# Mutations in a minibinder against a nuclear transport factor 2 family protein

The target is a nuclear transport factor 2 family protein from Bacteroidota.

Target sequence: MSATKTAKELLLSYLGGIHDSDKAIELFADDATIEMPYLASLGLPWQWQGKETIRKFLANLPKTFPGFGFSNIKIHIDTPDQVFGEYDAHCQVASTNRAYNQTYMGRLVAENGKIKLLREALDMAQVAKSMFPNGIADLGEKKD

Starting binder sequence: GYRKEAEKLGIPALTQLFFDTLIGQFKFLYEPQDDNDDERFDAALELLKDVKSVIDEKERAARQ

In silico complex, binder last:
């Protein structure tokens, strides 16, 4: 009988292991979801549902963000099946050669020792500054 | 690369191309289509890099 990971153990394993997508994906339930709802405000897709979709998201993350990794991890609330924490990412964006300096607030729901939901809030201004072709100016959307 | 094609466009068209490509790249991550999704992601990334580089060059020229 193997030990069942708590929500806190799952979050810490995910954050510490994000660089190895083949291992990180094993933390997820088959029907898991990753979501970042505020990406919708930028007109971007914001939900990755199912283990195969999450695998592709994780595998392609370091292509978009060379050197992607998490630091400054703080756990604020934890129960056996839910955890809430804050964590930073500091890396580069491959397409723009700009710095990406992000703080995440993440809630993780565990089910049967696997990640069922990872829901993150993050700074959309930082996403635009780092990823949009003209940075913050592009938040004014297209002009005719 | 896509650089020569991008150089023929103005900044508004380049900006739109960048956004369309970025949105499409995200779509491949949560709406899988077939075994070529990873190749499409990689091609999209190269296009994003080339388009961004051309935007930067045109903006620098316009400010001089």
């Amino acid at each position: 009988m193997s030990a069942t990971k708590t929500a806190k153990e799952l979050l810490l394993s995910y954050l510490g292991g994000i660089h190895d997508s083949d291992k990180a994906i094993e933390l997820f339930a088959d029907d898991a979801t990753i979501e970042m709802p505020y990406l919708a405000s930028l007109g971007l897709p914001w939900q990755w549902q199912g283990k195969e979709t999450i695998r592709k998201f994780l595998a392609n993350l370091p292509k978009t963000f060379p050197g992607f990794g998490f630091s400054n991890i703080k756990i604020h609330i934890d129960t056996p099946d839910q955890v809430f924490g804050e964590y930073d990412a500091h890396c580069q964006v491959a397409s723009t050669n700009r710095a990406y300096n992000q703080t995440y607030m993440g809630r993780l729901v565990a089910e049967n020792g696997k990640i069922k939901l990872l829901r993150e809030a993050l700074d959309m201004a930082q996403v635009a500054k780092s990823m949009f072709p003209n940075g913050i100016a592009d938040l004014g959307e297209k002009k005719d | 690369g896509y650089r020569k094609e991008a150089e023929k466009l103005g900044i508004p068209a380049l900006t739109q191309l960048f956004f369309d490509t970025l949105i499409g790249q995200f779509k491949f991550l949560y709406e899988p289509q077939d075994d070529n999704d990873d190749e499409r992601f990689d091609a999209a990334l190269e296009l994003l890099k080339d388009v961004k580089s051309v935007i930067d060059e045109k903006e620098r020229a316009a400010r001089q």

Every structure and outcome here is a computed prediction, with nothing measured in a laboratory.

## Y30->W

Problem: Would Y30->W, in helix 2 of the binder, likely compromise its hold on the target?

Solution: Yes, the predicted hold is far weaker. Y30 rests against target P45 and Q47, whereas the W30 variant cannot be placed on the target with confidence. The larger ring may not fit, though there are no reliable contacts to confirm this. The starting design remains the running best.

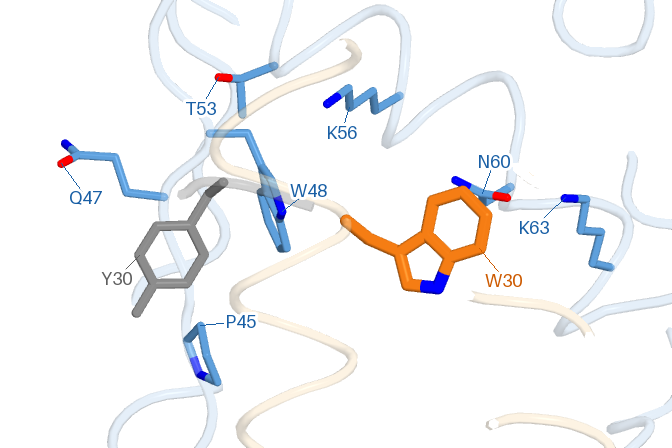
Y30->W is overlaid on the starting pose, with the old side chain gray, the new one orange and target residues, including P45, Q47 and W48, blue. The close-ups each come from a single predicted structure, whose polar contacts are dashed; some don't hold up in repeat predictions, and the text doesn't count them.

## F19->M

Problem: What is the binding verdict on F19->M, in binder helix 2?

Solution: Favorable, with stronger binding predicted. F19 lies against target F132, P133 and D138, while M19 keeps only F132 in this structure. Binder K52 also loses touch with target S95. The lost contacts do not explain the gain, but flexible methionine may settle against this loop more easily than a rigid ring. M19 is carried forward.

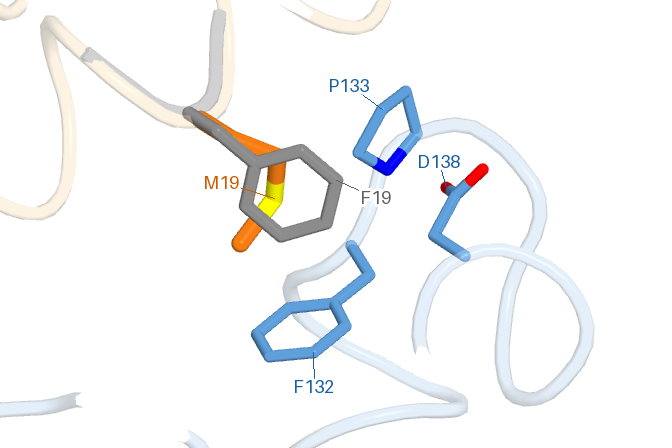
F19->M is shown beside target F132, P133 and D138.

## K52->Q

Problem: Is complex formation favored or disfavored by K52->Q, in binder helix 3?

Solution: Strongly favored, according to the prediction. K52 touches target T96 and P133 but holds its positive charge near that of target R98. Neutral Q52 keeps both contacts, adds target S95 and forms a hydrogen bond to the backbone of P133. Relief from repulsion and the new bond probably both contribute. Q52 joins the running best.

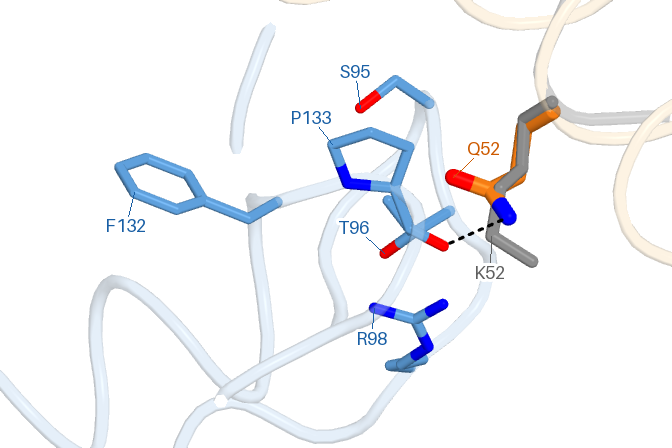
K52->Q appears with target S95, T96, R98 and P133.

## F26->Q

Problem: Is there any binding benefit from F26->Q, in binder helix 2?

Solution: No benefit and no harm are predicted. F26 spans target L44, P45, W48 and M131, while Q26 reaches only P45. Binder L22 picks up a contact with target L44, which may compensate in part. The ring seems to matter less than its broad reach suggests. The running best keeps F26.

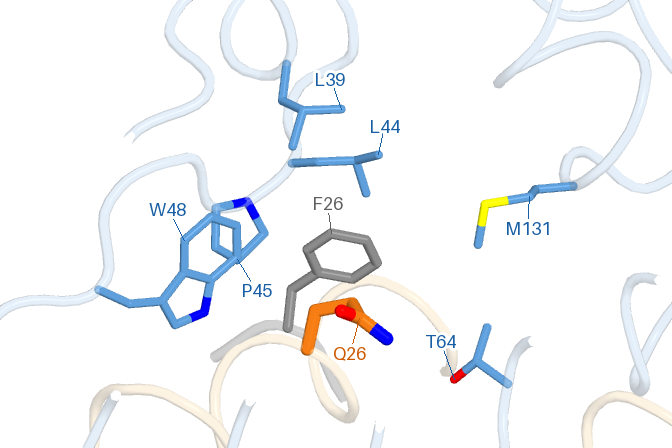
F26->Q is drawn among target L44, P45, W48 and M131.

## Q52->Y

Problem: Does Q52->Y, in binder helix 3, give tighter, looser or the same binding?

Solution: Much looser binding is expected. Tyrosine still meets target S95, T96 and P133, and it adds packing and a hydrogen bond with target R98, while binder K49 gains target S95. However, the bond to the P133 backbone disappears, binder T15 loses its hydrogen bond to target N134, and binder M19 loses a contact it has with P133 in the running best. The bulky ring plausibly unsettles the fit along this target loop. Q52 stays.

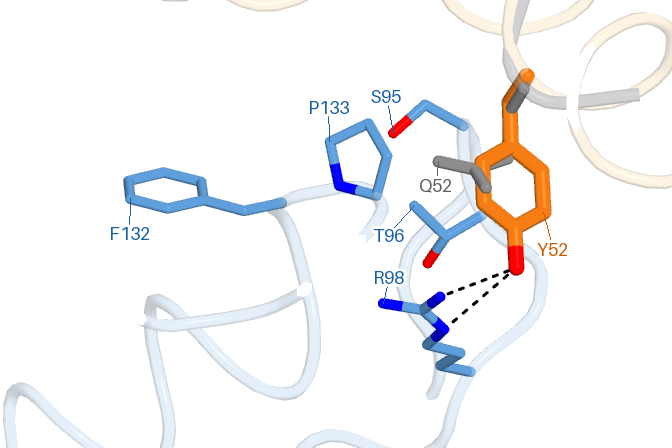
Q52->Y is shown with target S95, T96, R98 and P133.

## T15->M

Problem: Does binding survive T15->M, in binder helix 2, intact?

Solution: No, it is predicted to weaken. T15 touches target P133 and hydrogen bonds to target N134. Methionine lies against both but has no hydroxyl and loses the bond. That polar link seems worth more than the added packing, which includes a new contact between binder F18 and target F132. T15 is retained.

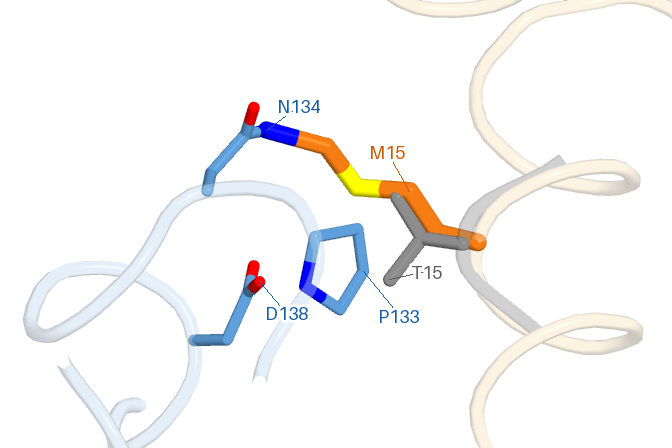
T15->M appears beside target P133, N134 and D138.

## Q52->R

Problem: Would Q52->R, in helix 3, likely compromise the binder's grip?

Solution: Yes, the modelled grip is weaker. Arginine preserves the contacts with target S95 and T96 and the hydrogen bond to the backbone of target P133. But it no longer packs against P133, and it returns a positive charge to the neighborhood of target R98, a likely source of repulsion. Binder T15 also loses its bond to target N134, and binder F26 its contact with target W48. The running best keeps Q52.

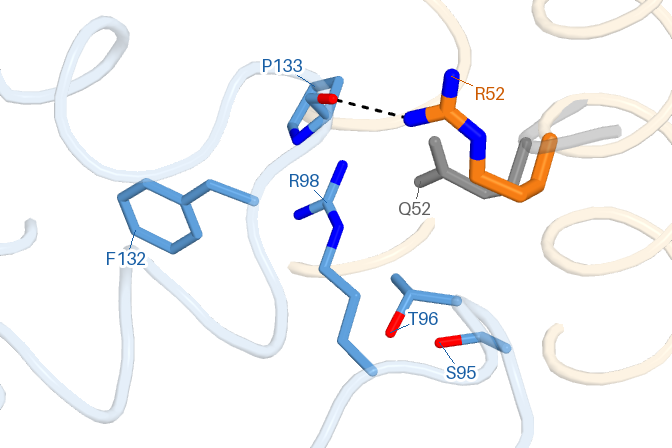
Q52->R is drawn with target S95, T96, R98 and P133.

## K49->W

Problem: What is the binding verdict on K49->W, in binder helix 3?

Solution: Unfavorable, as computed binding is weaker. K49 touches target A94, W49 touches both A94 and S95, and binder Y30 gains target W48. These additions do not account for the decline, although a large hydrophobic ring may suit this spot less well than a flexible, charged chain. K49 stays.

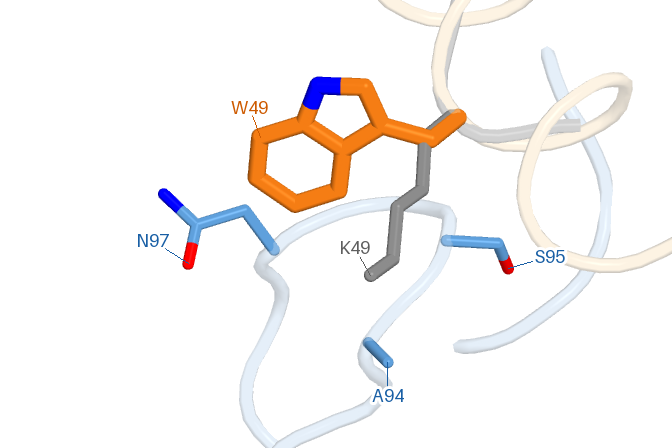
K49->W is shown near target A94, S95 and N97.

## F28->I

Problem: Does F28->I, in binder helix 2, favor or disfavor complex formation?

Solution: It is predicted to favor it. F28 has no consistent contact with the target, and I28 only grazes target K56, so the contacts offer little explanation. The effect may be indirect, perhaps through the way the binder's own helices fit together. I28 is carried forward with M19 and Q52.

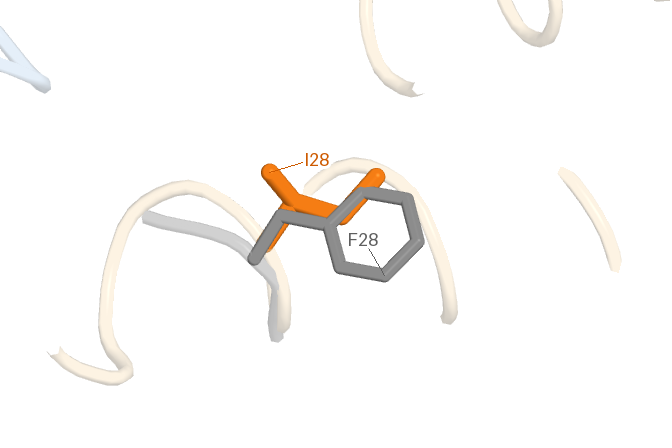
F28->I is shown with no target residue near enough to draw.

## Q52->S

Problem: Does Q52->S, in binder helix 3, bring any binding benefit?

Solution: None, and it is a large predicted liability. Serine keeps target T96 but loses target S95 and P133, including the backbone hydrogen bond. New contacts from binder D42 to target K63 and from binder K49 to target S95 do not make up for it. Serine is neutral and polar like glutamine, so the likely fault is that it is too short to bridge the two target loops. Q52 remains.

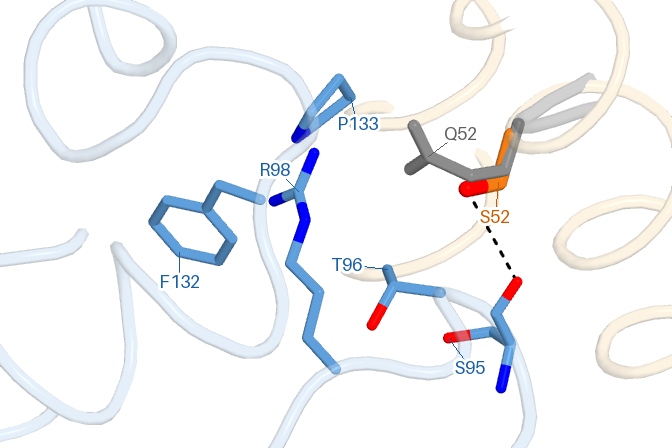
Q52->S appears with target S95, T96, R98 and P133.

## I23->R

Problem: Is binding tighter, looser or the same with I23->R, in binder helix 2?

Solution: About the same, by prediction. Either side chain only brushes target G43 and L44, which may be why such a change in chemistry is tolerated. Elsewhere, the backbone of binder D34 gains a hydrogen bond to target K56, binder L29 loses touch with K56, and binder D42 settles against target K63. The running best keeps I23.

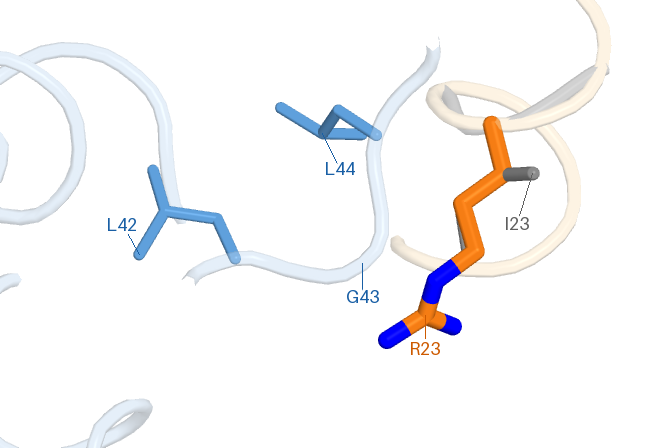
I23->R is drawn beside target L42, G43 and L44.

## I55->V

Problem: Does binding come through I55->V, in binder helix 3, intact?

Solution: No, predicted binding weakens greatly. I55 leans on target P133, and with valine no reliable arrangement of the complex emerges. Valine is just one carbon smaller, so the extra reach may be needed to meet P133 or to support the binder's fold, but the cause is uncertain. I55 is retained.

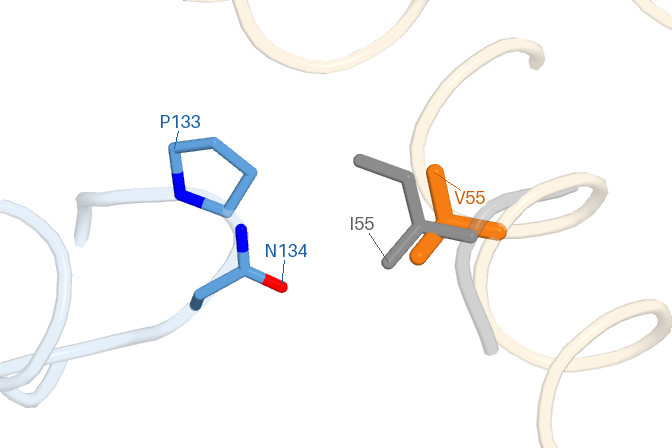
I55->V is shown with target P133 and N134.

## D38->E

Problem: Is D38->E, in helix 3, likely to compromise the binder's hold?

Solution: Unlikely, since the computed hold stays about the same. D38 makes only glancing contact with target N60 and K63, while the longer E38 forms a salt bridge with K63. Surface salt bridges compete with water and often add little, which may be the case here. D38 stays.

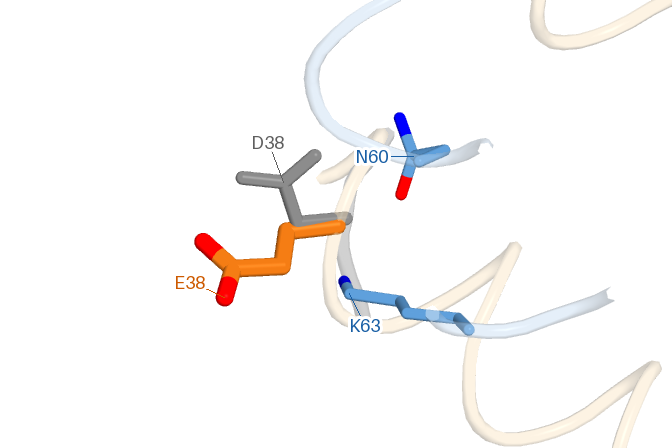
D38->E appears beside target N60 and K63.

## Y30->A

Problem: What is the binding verdict on Y30->A, in binder helix 2?

Solution: Favorable, with stronger binding expected. In the running best, Y30 rests only on target P45, and alanine keeps that contact with a single methyl group. Target K56 gains a hydrogen bond from the backbone of binder D34 and loses its contact with binder L29. Taken with the poor result for tryptophan, this suggests that less bulk lets the end of the helix sit more comfortably. A30 joins the running best.

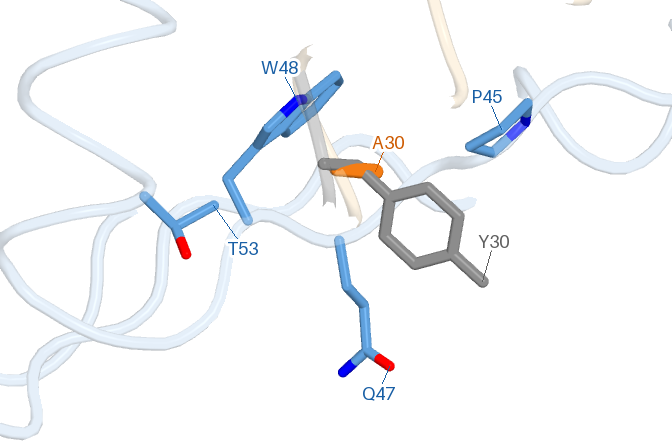
Y30->A is drawn with target P45, Q47, W48 and T53.

## F26->L

Problem: Is complex formation favored or disfavored by F26->L, in binder helix 2?

Solution: Neither, as modelled formation is essentially unaffected. Leucine keeps the hydrophobic contacts with target L44 and P45 and gives up target M131. As with glutamine, the result suggests that this position does not need an aromatic ring. F26 remains in the running best.

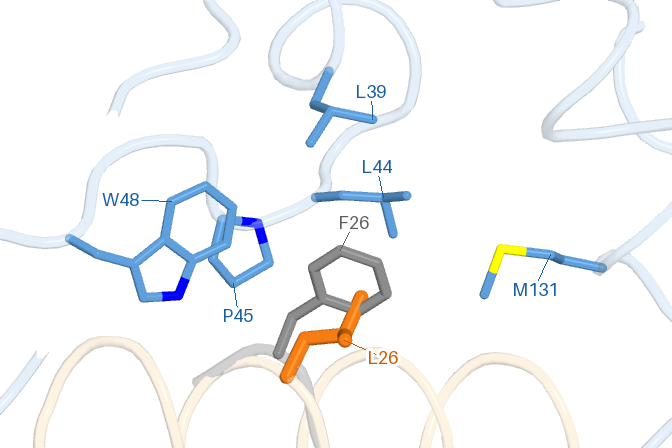
F26->L is shown among target L44, P45, W48 and M131.

## K49->R

Problem: Is there any binding benefit from K49->R, in binder helix 3?

Solution: The prediction shows neither benefit nor harm. Arginine keeps target A94 and adds target S95. Tryptophan reaches the same pair and fares worse, so a flexible, charged side chain may count for more here than the extra contact. The running best keeps K49.

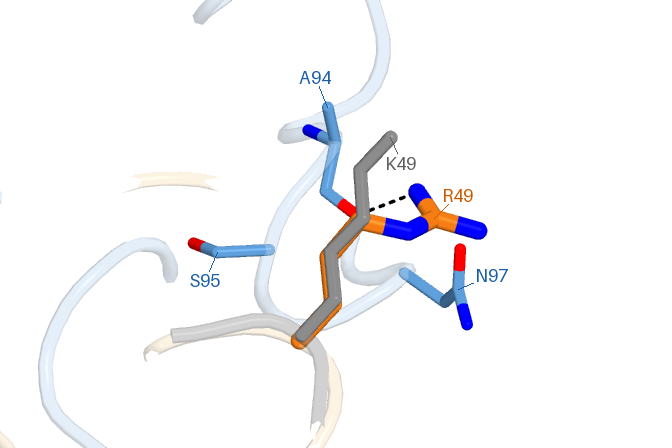
K49->R appears near target A94, S95 and N97.

## The resulting design

The overall best carries F19->M, F28->I, Y30->A and K52->Q. It is predicted to bind far better than the starting design, and its interface is modelled with confidence.

Final binder sequence: GYRKEAEKLGIPALTQLFMDTLIGQFKILAEPQDDNDDERFDAALELLKDVQSVIDEKERAARQ

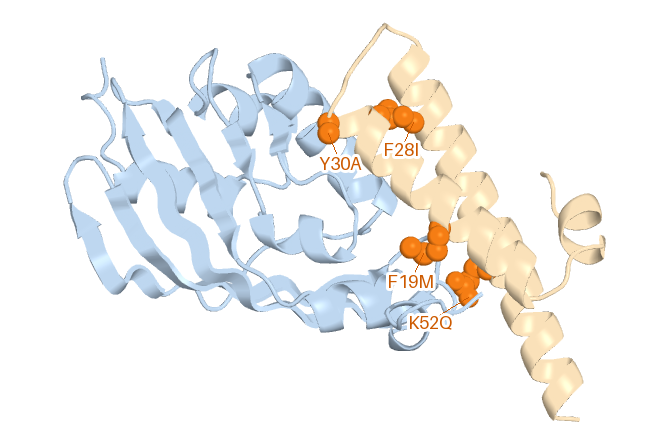
The whole complex shows the target in pale blue and the binder in pale orange, with binder M19, I28, A30 and Q52 as orange spheres.

## What this target wants from a binder

The predictions favor a precise fit against the target loops bearing S95 and T96 on one side and F132, P133 and N134 on the other. Binder position 52 does best with glutamine, which is uncharged beside target R98 and long enough to bond to the P133 backbone. Nearby, the binder fares better with a hydrogen bonding threonine at 15, a flexible methionine at 19 and the full length of isoleucine at 55.

Against target P45, a small side chain is favored at binder position 30. Isoleucine is preferred to phenylalanine at 28, for reasons the contacts leave unclear. Binder D37 and D42 form salt bridges with target K56 and K63, and binder L29 and F41 lie along the same target helix, although no variant tests their importance. Binder positions 23, 26 and 38 accept the mutations tried without a clear gain.

The predictions argue against a positive charge, a bulky ring or a very short side chain at binder position 52, against tryptophan at 30 or 49, and against losing the hydroxyl at 15 or trimming 55. Overall, they favor side chains of suitable size and charge, with well placed hydrogen bonds, over those that simply touch more of the target.